The target is a PPC domain-containing protein from Acidilobus: MRAVEVSLSPSSLIIARLHPGEELLESVRQLSRKYSISGGLIVAIGGLKHLEVGVYKQGKYDVQSFDAGEGETIELTSAVGSLALDETGAPSPHIHVTAALPDHQPVSGHLLKGVVSPLAEVFIVSASGTLRRLMDQSIGLPALTL

The starting binder is an antibody Fv: VH: EVQLVESGGGLVQPKGSLKLSCAASGFNFFFNTMNWVRQAPGKGLEWVARIRNIFESYVTYYADSVKDRFTISRDDSQSMLYLQMNNLKTEDTAMYYCVRSTLGYWGQGTSVTVSS VL: DIQMTQSPASLSASVGETVTITCRASGNINDYLAWFQQKQGKSPQLLVYNADNLADGVPSRFSGSGSGTQYSLKINSLQPEDFGSYYCQHAAESSSTFGGGTKLEIK

Backbone model:
């Protein structure tokens, strides 16, 4: 186990409401740039018209895609993740989701794309200092560098 | 063992086109940002293009010197990186390297000569 | 946007000597800087990343230092295999910039 203790930033909570057609990951990246967030916790709920999720499977990523029909929404019941900076200093969000399809069937995985409709609410708890997400050669994945 | 093997270089006339390929093995290609870097004979290193991974929506970036003439692309299912080069100029003559940006792994390069 | 000025352009030194190569950025690059070695006829190899972290397998006689706009690569007790060209690199989200290079020759 690797762990660090960090403080919260003085203005530690960013709250955003996303509008129809906005994409969840890109919106988190924009919030990171706008508010200079170099590390933190991401939480979101809302509705989606389009969702792509992946599951890691023996050296590849199994991707599934879901669309809501007219008058329907995919209920984003949870999105939880971390925000860090990559090797270039760019925002690197890592978010896992659970959502309900219009028939209440649950779907989950690593968020690859989430197009908002009718809205989503995003909360970012900003840590003091910088978290980085770099390739860890021992596991072959980008990982929080602690 | 990480390997990056470039191919597709050669002699081409000005205003011609060429497509470079890079075969990657020994690591999880789809997690990695990839680049093309070139080196003209007797000169230093020049970054050409970058393509991010699936988690960053495959966003691409280009050096000003090649913008609108070159296109970087990737095929994660085959672990391949590509560089489509159009409207080639004599100043594009260089050794072209496939580069993994996380730890700076470089291929052996493929040579491109643009001459009439 | 960021320019990297590397010095010296060439350097002659003897086996056993200590040398320092420098890079100056036109603005703060927040330690997003790497050092590479290129031997004649070969592709470059990573020496240092994030300004002061030694890459795996690189001898401890190499070290990186610096912050802000000024960075250095130091090579203690030069060995015959250390002669070649050295480049610094700054990587930003949308671009990368290399220094002009330093050719390290045997005296």
């Amino acid at each position: 186990m690797r762990a660090v203790e960090v403080s919260l930033s003085p203005s530690s909570l960013i709250i955003a409401r996303l509008h129809p057609g906005e994409e969840l990951l890109e919106s988190v990246r924009q919030l990171s740039r706008k508010y200079s967030i170099s590390g933190g916790l991401i939480v979101a709920i809302g509705g989606l018209k389009h969702l792509e999720v992946g599951v890691y499977k023996q050296g590849k990523y199994d991707v599934q895609s879901f669309d809501a029909g007219e008058g329907e929404t995919i209920e984003l019941t949870s999105a939880v993740g971390s925000l860090a900076l990559d090797e270039t200093g760019a925002p690197s969000p890592h978010i896992h989701v659970t959502a309900a399809l219009p028939d209440h069937q649950p779907v989950s995985g690593h968020l690859l794309k989430g197009v908002v409709s009718p809205l989503a609410e995003v909360f970012i708890v900003s840590a003091s200092g910088t978290l980085r997400r770099l390739m860890d050669q021992s596991i072959g994945l980008p990982a929080l560098t602690l | 063992e990480v390997q990056l093997v470039e191919s597709g270089g050669g002699l081409v006339q000005p205003k011609g086109s060429l497509k470079l390929s890079c075969a990657a093995s020994g690591f999880n290609f789809f997690f990695n940002t990839m680049n093309w870097v070139r080196q003209a004979p007797g000169k230093g290193l020049e970054w050409v293009a970058r393509i991010r991974n699936i988690f960053e929506s495959y966003v691409t970036y280009y050096a000003d010197s090649v913008k609108d003439r070159f296109t970087i692309s990737r095929d994660d299912s085959q672990s391949m990186l590509y560089l489509q080069m159009n409207n080639l100029k004599t100043e594009d003559t260089a050794m072209y390297y496939c580069v993994r940006s996380t730890l700076g792994y470089w291929g052996q390069g493929t040579s491109v000569t643009v001459s009439s | 946007d960021i320019q990297m000025t590397q010095s010296p352009a060439s350097l002659s030194a003897s086996v056993g000597e200590t040398v320092t190569i420098t890079c100056r950025a036109s603005g703060n690059i927040n330690d997003y800087l790497a050092w590479f070695q290129q031997k004649q006829g070969k592709s470059p190899q990573l020496l240092v990343y994030n300004a002061d972290n030694l890459a795996d397998g690189v001898p401890s006689r190499f070290s990186g230092s610096g912050s802000g706009t000024q960075y250095s690569l130091k090579i203690n007790s030069l060995q015959p295999e250390d002669f070649g060209s050295y480049y610094c690199q700054h990587a930003a989200e949308s671009s990368s910039t290399f220094g002009g290079g330093t050719k390290l020759e045997i005296k």

Numbering is sequential along each chain. Binder residues are marked VH or VL, and unmarked residues belong to the target. All structures and binding effects are computed rather than measured, and may be mistaken.

The site includes an aromatic, largely nonpolar patch (Y56, Y61, H110, L112, L141, P142), covered by VH F30, VH F31, VH I54 and VH F55. It also includes an acidic turn, where VH R52 pairs with D86 and VL Y32 lies against E87, T88, G89 and nearby R132. Each mutant is made from, and compared with, the template: the best design so far.

## Mutant 1

What follows from VH R52->K and VH F55->P in CDR-H2, with VH L103->V in CDR-H3?

Predicted binding is weaker. Lysine keeps the D86 salt bridge and valine meets E87. Proline, however, retains only L112, losing Y61, H110 and a backbone hydrogen bond to R29. The missing aromatic ring plausibly contributes.

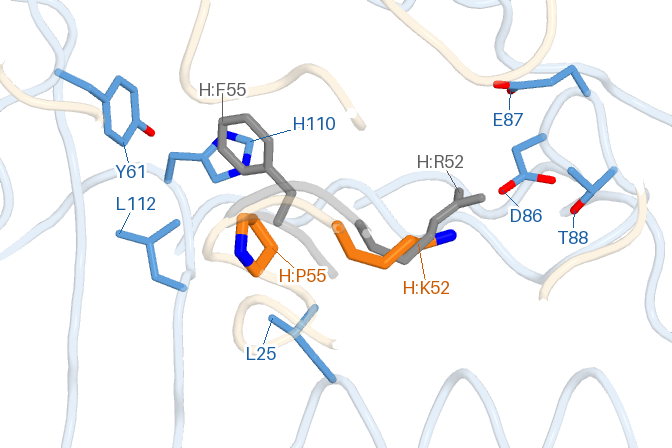
VH F55->P and VH R52->K, with old side chains gray, new ones orange, and target residues including Y61, D86 and L112 blue. Only one of the repeated predictions is pictured each time, with dashes for its possible hydrogen bonds; the description keeps to bonds found in a majority of the models.

## Mutant 2

How does VH N32->I in CDR-H1 fare alongside VL A92->I in CDR-L3?

The pair is predicted to impair binding severely. The original residues only graze M135 and T88, respectively. Branched side chains may fit poorly here, but the mutant cannot be placed reliably on the target.

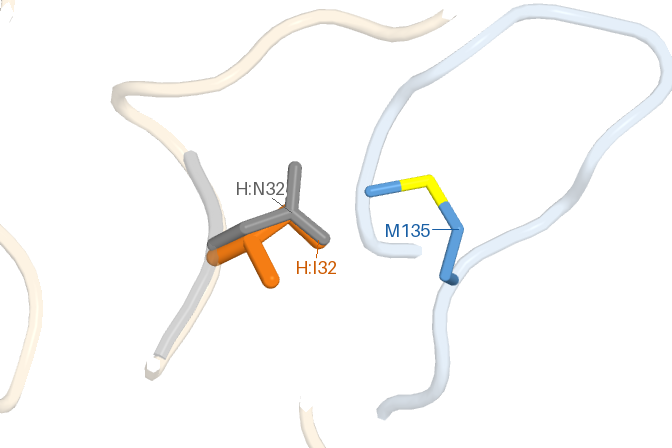
VH N32->I beside target M135.

## Mutant 3

What happens with VH L103->I plus the CDR-L3 replacements VL A92->L and VL E93->L?

This is a far poorer predicted binder, with no dependable binding geometry. Leucine cannot reproduce the salt bridge from VL E93 to R33, although the other replacements, at light contacts with Q137 and T88, could also be responsible.

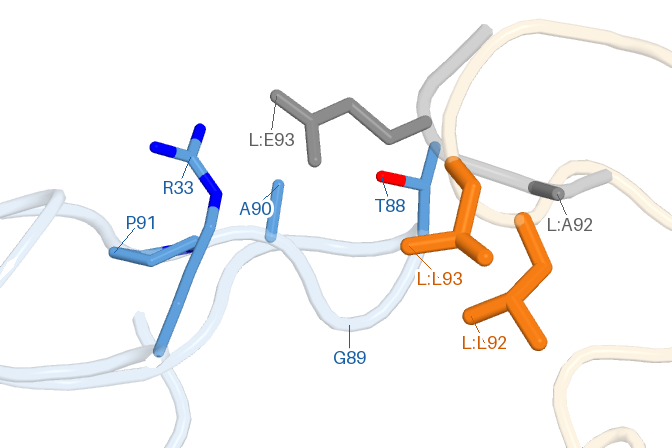
VL E93->L and VL A92->L, laid onto the template's pose, near target R33, T88 and A90.

## Mutant 4

What is the effect of adding charges through VH N32->R and, in CDR-L1, VL N30->D?

It is predicted to be strongly deleterious. The asparagines sit at the fringes of M135 and R132, respectively. Aspartate could complement R132, whereas arginine may suit nonpolar M135 poorly, but no trustworthy complex emerges to show either.

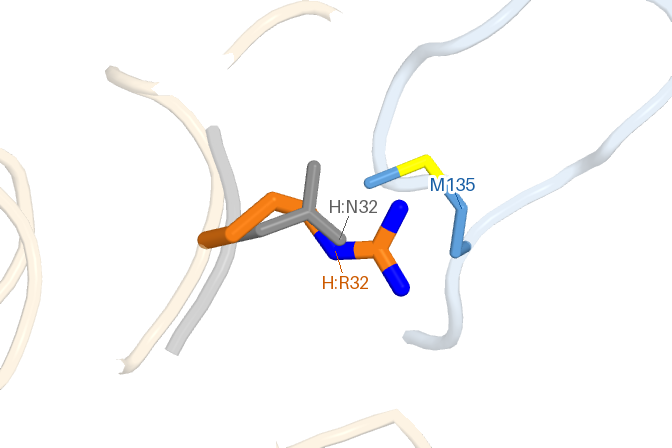
VH N32->R next to target M135.

## Mutant 5

How do VH N32->F, VH R52->N and, in CDR-L1, VL Y32->S affect binding?

Predicted binding is much weaker, and the binder's placement is uncertain. Asparagine lacks the charge that pairs with D86, and serine lacks the ring that covers the turn. Phenylalanine adds bulk near M135. Any of these could contribute.

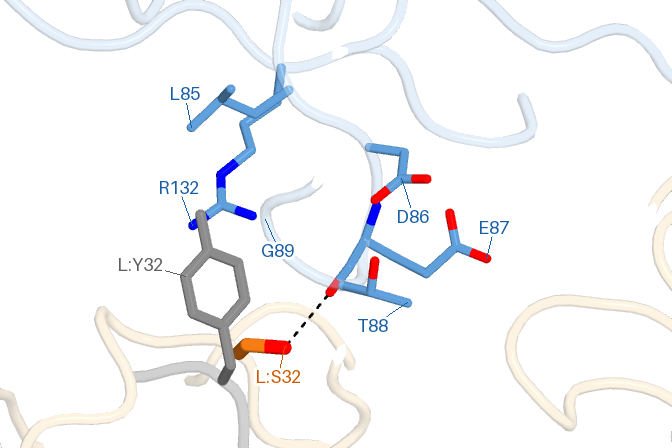
VL Y32->S with target E87, T88, G89 and R132.

## Mutant 6

What comes of VH N28->K and VH F31->Y in CDR-H1, with VL A91->I in CDR-L3?

The modelled interface improves, and all three replacements enter the template. Isoleucine rests against T88, which alanine hardly reaches, and VL Y32 gains a hydrogen bond to R132. These gains may outweigh the losses: lysine gives up a hydrogen bond to the G140 backbone, and VH Y31 keeps L141 and P142 but leaves Y56.

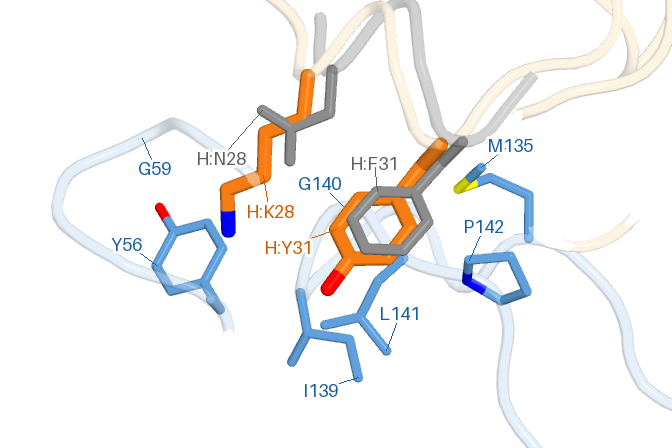
VH F31->Y and VH N28->K near target Y56, G140, L141 and P142.

## Mutant 7

What if polar side chains are introduced by VH F30->T in CDR-H1 and VH F55->Q?

The mutant is a much poorer predicted binder and has no reliable pose. In the template, both rings touch Y61, with VH F30 also covering Y56 and VH F55 covering H110 and L112. Smaller, polar residues probably cannot replace that broad packing.

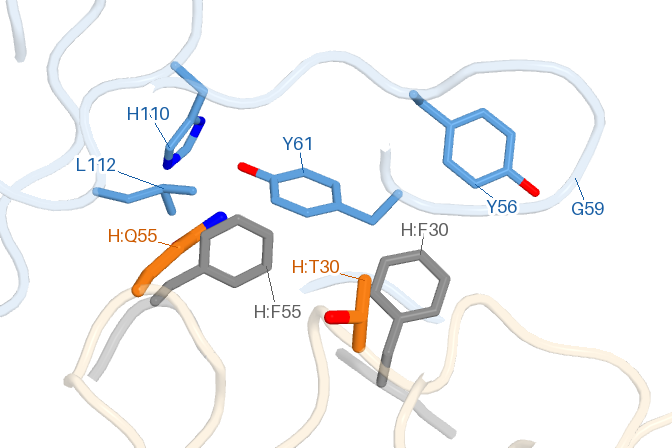
VH F55->Q and VH F30->T with target Y56, Y61, H110 and L112.

## Mutant 8

How does the template respond to VH R52->L, VL I91->F and, in CDR-L2, VL N50->Y?

The modelled interface deteriorates. Both new rings reach E87, and the tyrosine hydrogen-bonds to its backbone. Leucine, though, loses the D86 salt bridge and finds no lasting partner, suggesting that extra packing does not compensate for the missing charge.

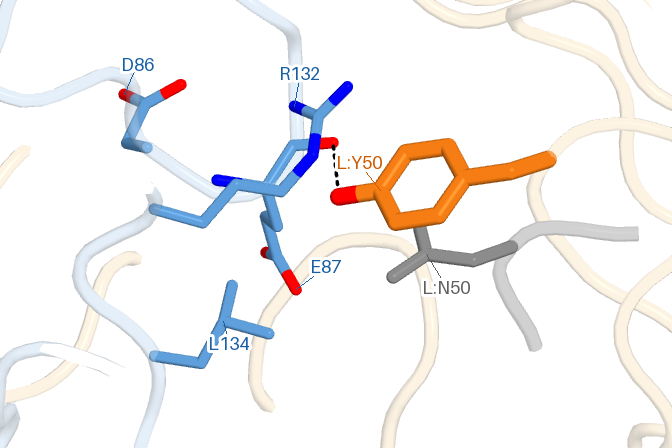
VL N50->Y near target E87, R132 and L134.

## Mutant 9

What does VH R52->K do alongside VH R100->Y and VH S101->D in CDR-H3?

Together they are predicted to impair binding. The D86 salt bridge survives, and the CDR-H3 replacements merely exchange glancing contacts, so the contacts explain little. Making this loop more negative may be unfavorable near acidic E87.

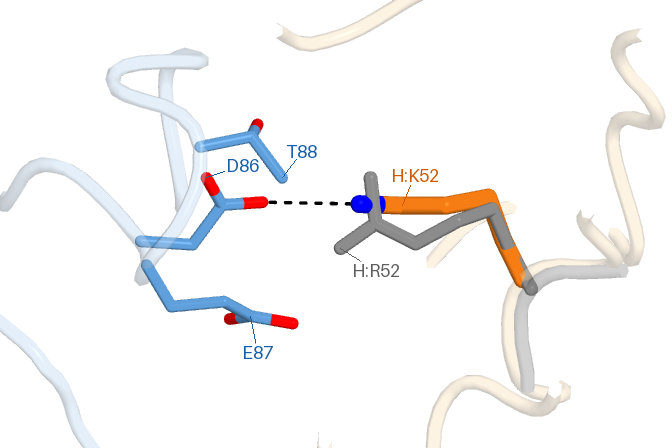
VH R52->K beside target D86, E87 and T88.

## Mutant 10

What results from pairing VH F55->W with VL E93->P?

Predicted binding is stronger, and both replacements join the template. Tryptophan keeps Y61 and H110, trades L112 for P142, and hydrogen-bonds to Y61, while the backbone bond to R29 disappears. Its large ring and NH donor may suit this patch. Proline gives up the R33 salt bridge but keeps A90 and adds T88. Neither replacement can be credited alone.

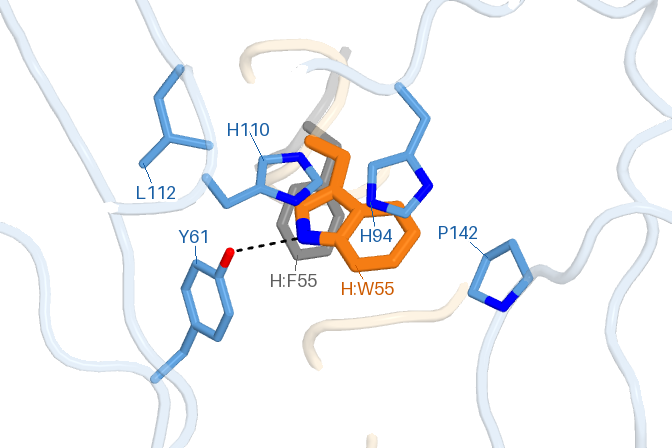
VH F55->W among target Y61, H110, L112 and P142.

## Mutant 11

Where do VH R52->G and VH I54->Y in CDR-H2 lead when combined with VL Y32->F?

They are predicted to be highly deleterious, leaving the complex poorly defined. Glycine removes salt bridges that now involve both D86 and E87, a plausible cause. Added bulk near Y61 and the missing hydroxyl at the turn may also matter.

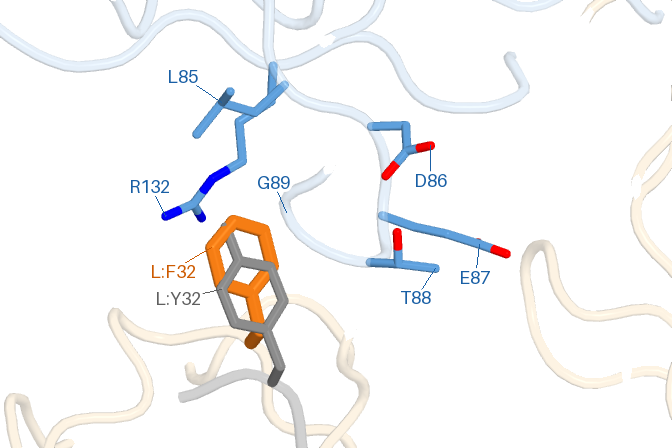
VL Y32->F against target E87, T88, G89 and R132.

## Mutant 12

How does a mutant carrying VH N32->Y, VH R52->K and VL A92->V compare?

Its predicted binding is far weaker. Tyrosine settles against M135, but VH L103 loses that contact and VH Y31 loses Y61, suggesting that the ring disturbs its neighbors. Lysine pairs with D86 but not E87, while valine, like alanine, only brushes T88.

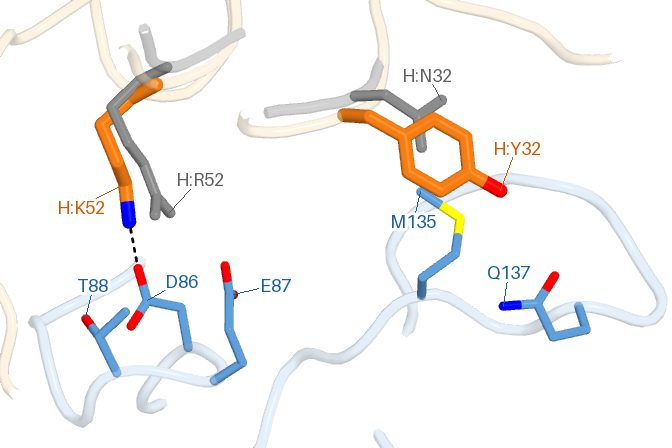
VH R52->K and VH N32->Y with target D86, E87 and M135.

## Mutant 13

What about the consecutive CDR-H2 replacements VH R52->K, VH N53->Y and VH I54->G?

They give a poorer predicted binder. Tyrosine gains packing with P142, but lysine drops E87 and glycine drops Y61. VH K28 and VH F30 also lose Y56, so reduced coverage of the aromatic patch may contribute.

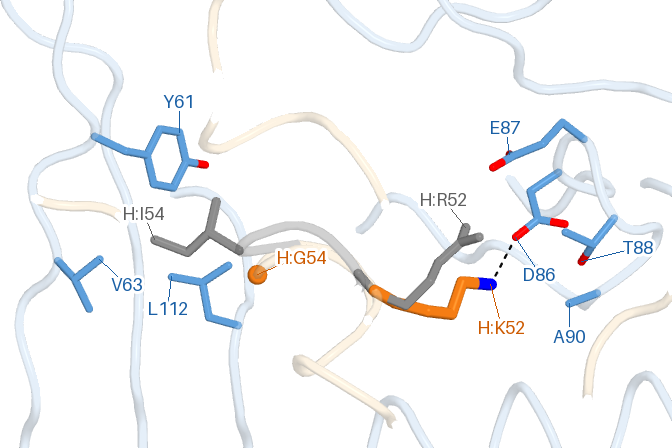
VH R52->K and VH I54->G near target Y61, D86, E87 and L112.

## Mutant 14

What is the result of enlarging side chains through VH F30->Y and VH I54->F?

The modelled interface deteriorates sharply. Tyrosine hydrogen-bonds to the backbone of G59 and K60, and phenylalanine adds V63 and L112. Yet the tyrosine leaves Y61, and hydrogen bonds from VH W55 to Y61 and VH S101 to E87 vanish. The new contacts may displace more useful ones.

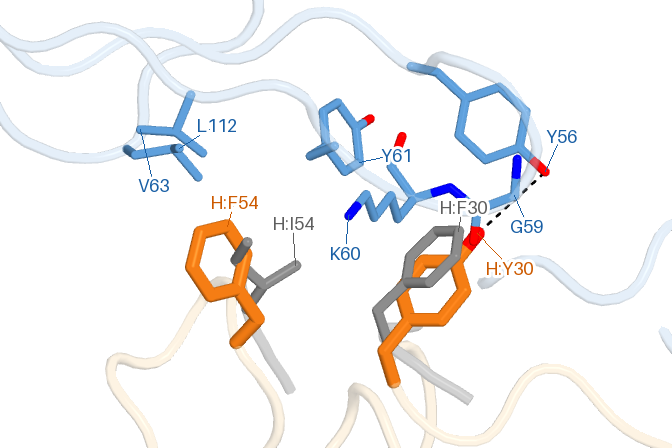
VH F30->Y and VH I54->F with target G59, K60, Y61, V63 and L112.

## Mutant 15

How do VH Y31->W and, in CDR-H3, VH Y105->F perform?

They are predicted to impair binding greatly. Tryptophan keeps the same partners, Y61, L141 and P142. Phenylalanine, lacking a hydroxyl, loses the hydrogen bond to Q137, although that alone may not explain so large an effect.

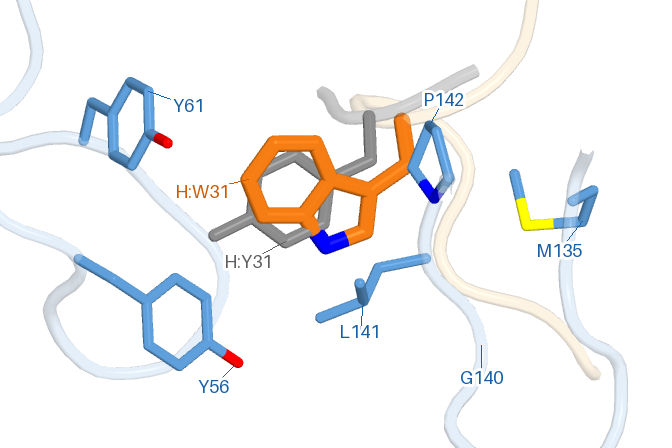
VH Y31->W beside target Y61, L141 and P142.

## What the predictions favor

The best design is mutant 10, a far better predicted binder than the start, with a confidently modelled interface. It carries VH N28->K, VH F31->Y, VH F55->W, VL A91->I and VL E93->P.

Its sequence is: VH: EVQLVESGGGLVQPKGSLKLSCAASGFKFFYNTMNWVRQAPGKGLEWVARIRNIWESYVTYYADSVKDRFTISRDDSQSMLYLQMNNLKTEDTAMYYCVRSTLGYWGQGTSVTVSS VL: DIQMTQSPASLSASVGETVTITCRASGNINDYLAWFQQKQGKSPQLLVYNADNLADGVPSRFSGSGSGTQYSLKINSLQPEDFGSYYCQHIAPSSSTFGGGTKLEIK

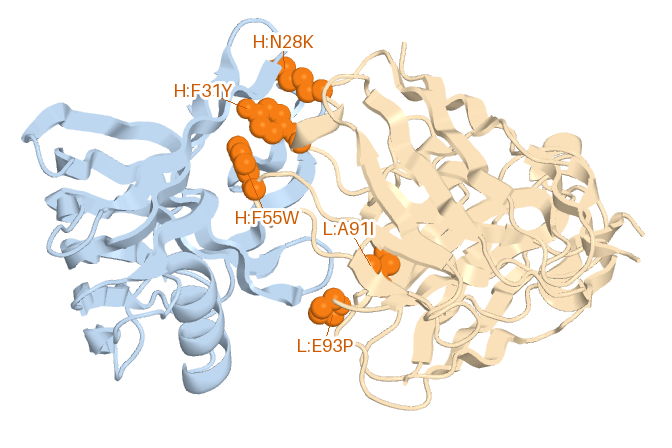
The final complex, with the target pale blue, the binder pale orange and side chains that differ from the start as orange spheres.

Because every mutant combines replacements, preferences at single positions are inferences. Around target Y61, the predictions favor aromatic VH F30, VH Y31 and VH W55 beside aliphatic VH I54. At the acidic turn, they favor VH R52 pairing with D86 and E87, VH S101 hydrogen-bonding to E87, and VL Y32, VL I91 and VL P93 packing around T88. Near M135 and Q137, they favor nonpolar VH L103 and the hydroxyl of VH Y105.

They disfavor combinations that enlarge VH N32 or VL A92, strip rings from the aromatic contacts, or replace VH R52, even with lysine. Extra bulk is best avoided where it costs established packing or hydrogen bonds.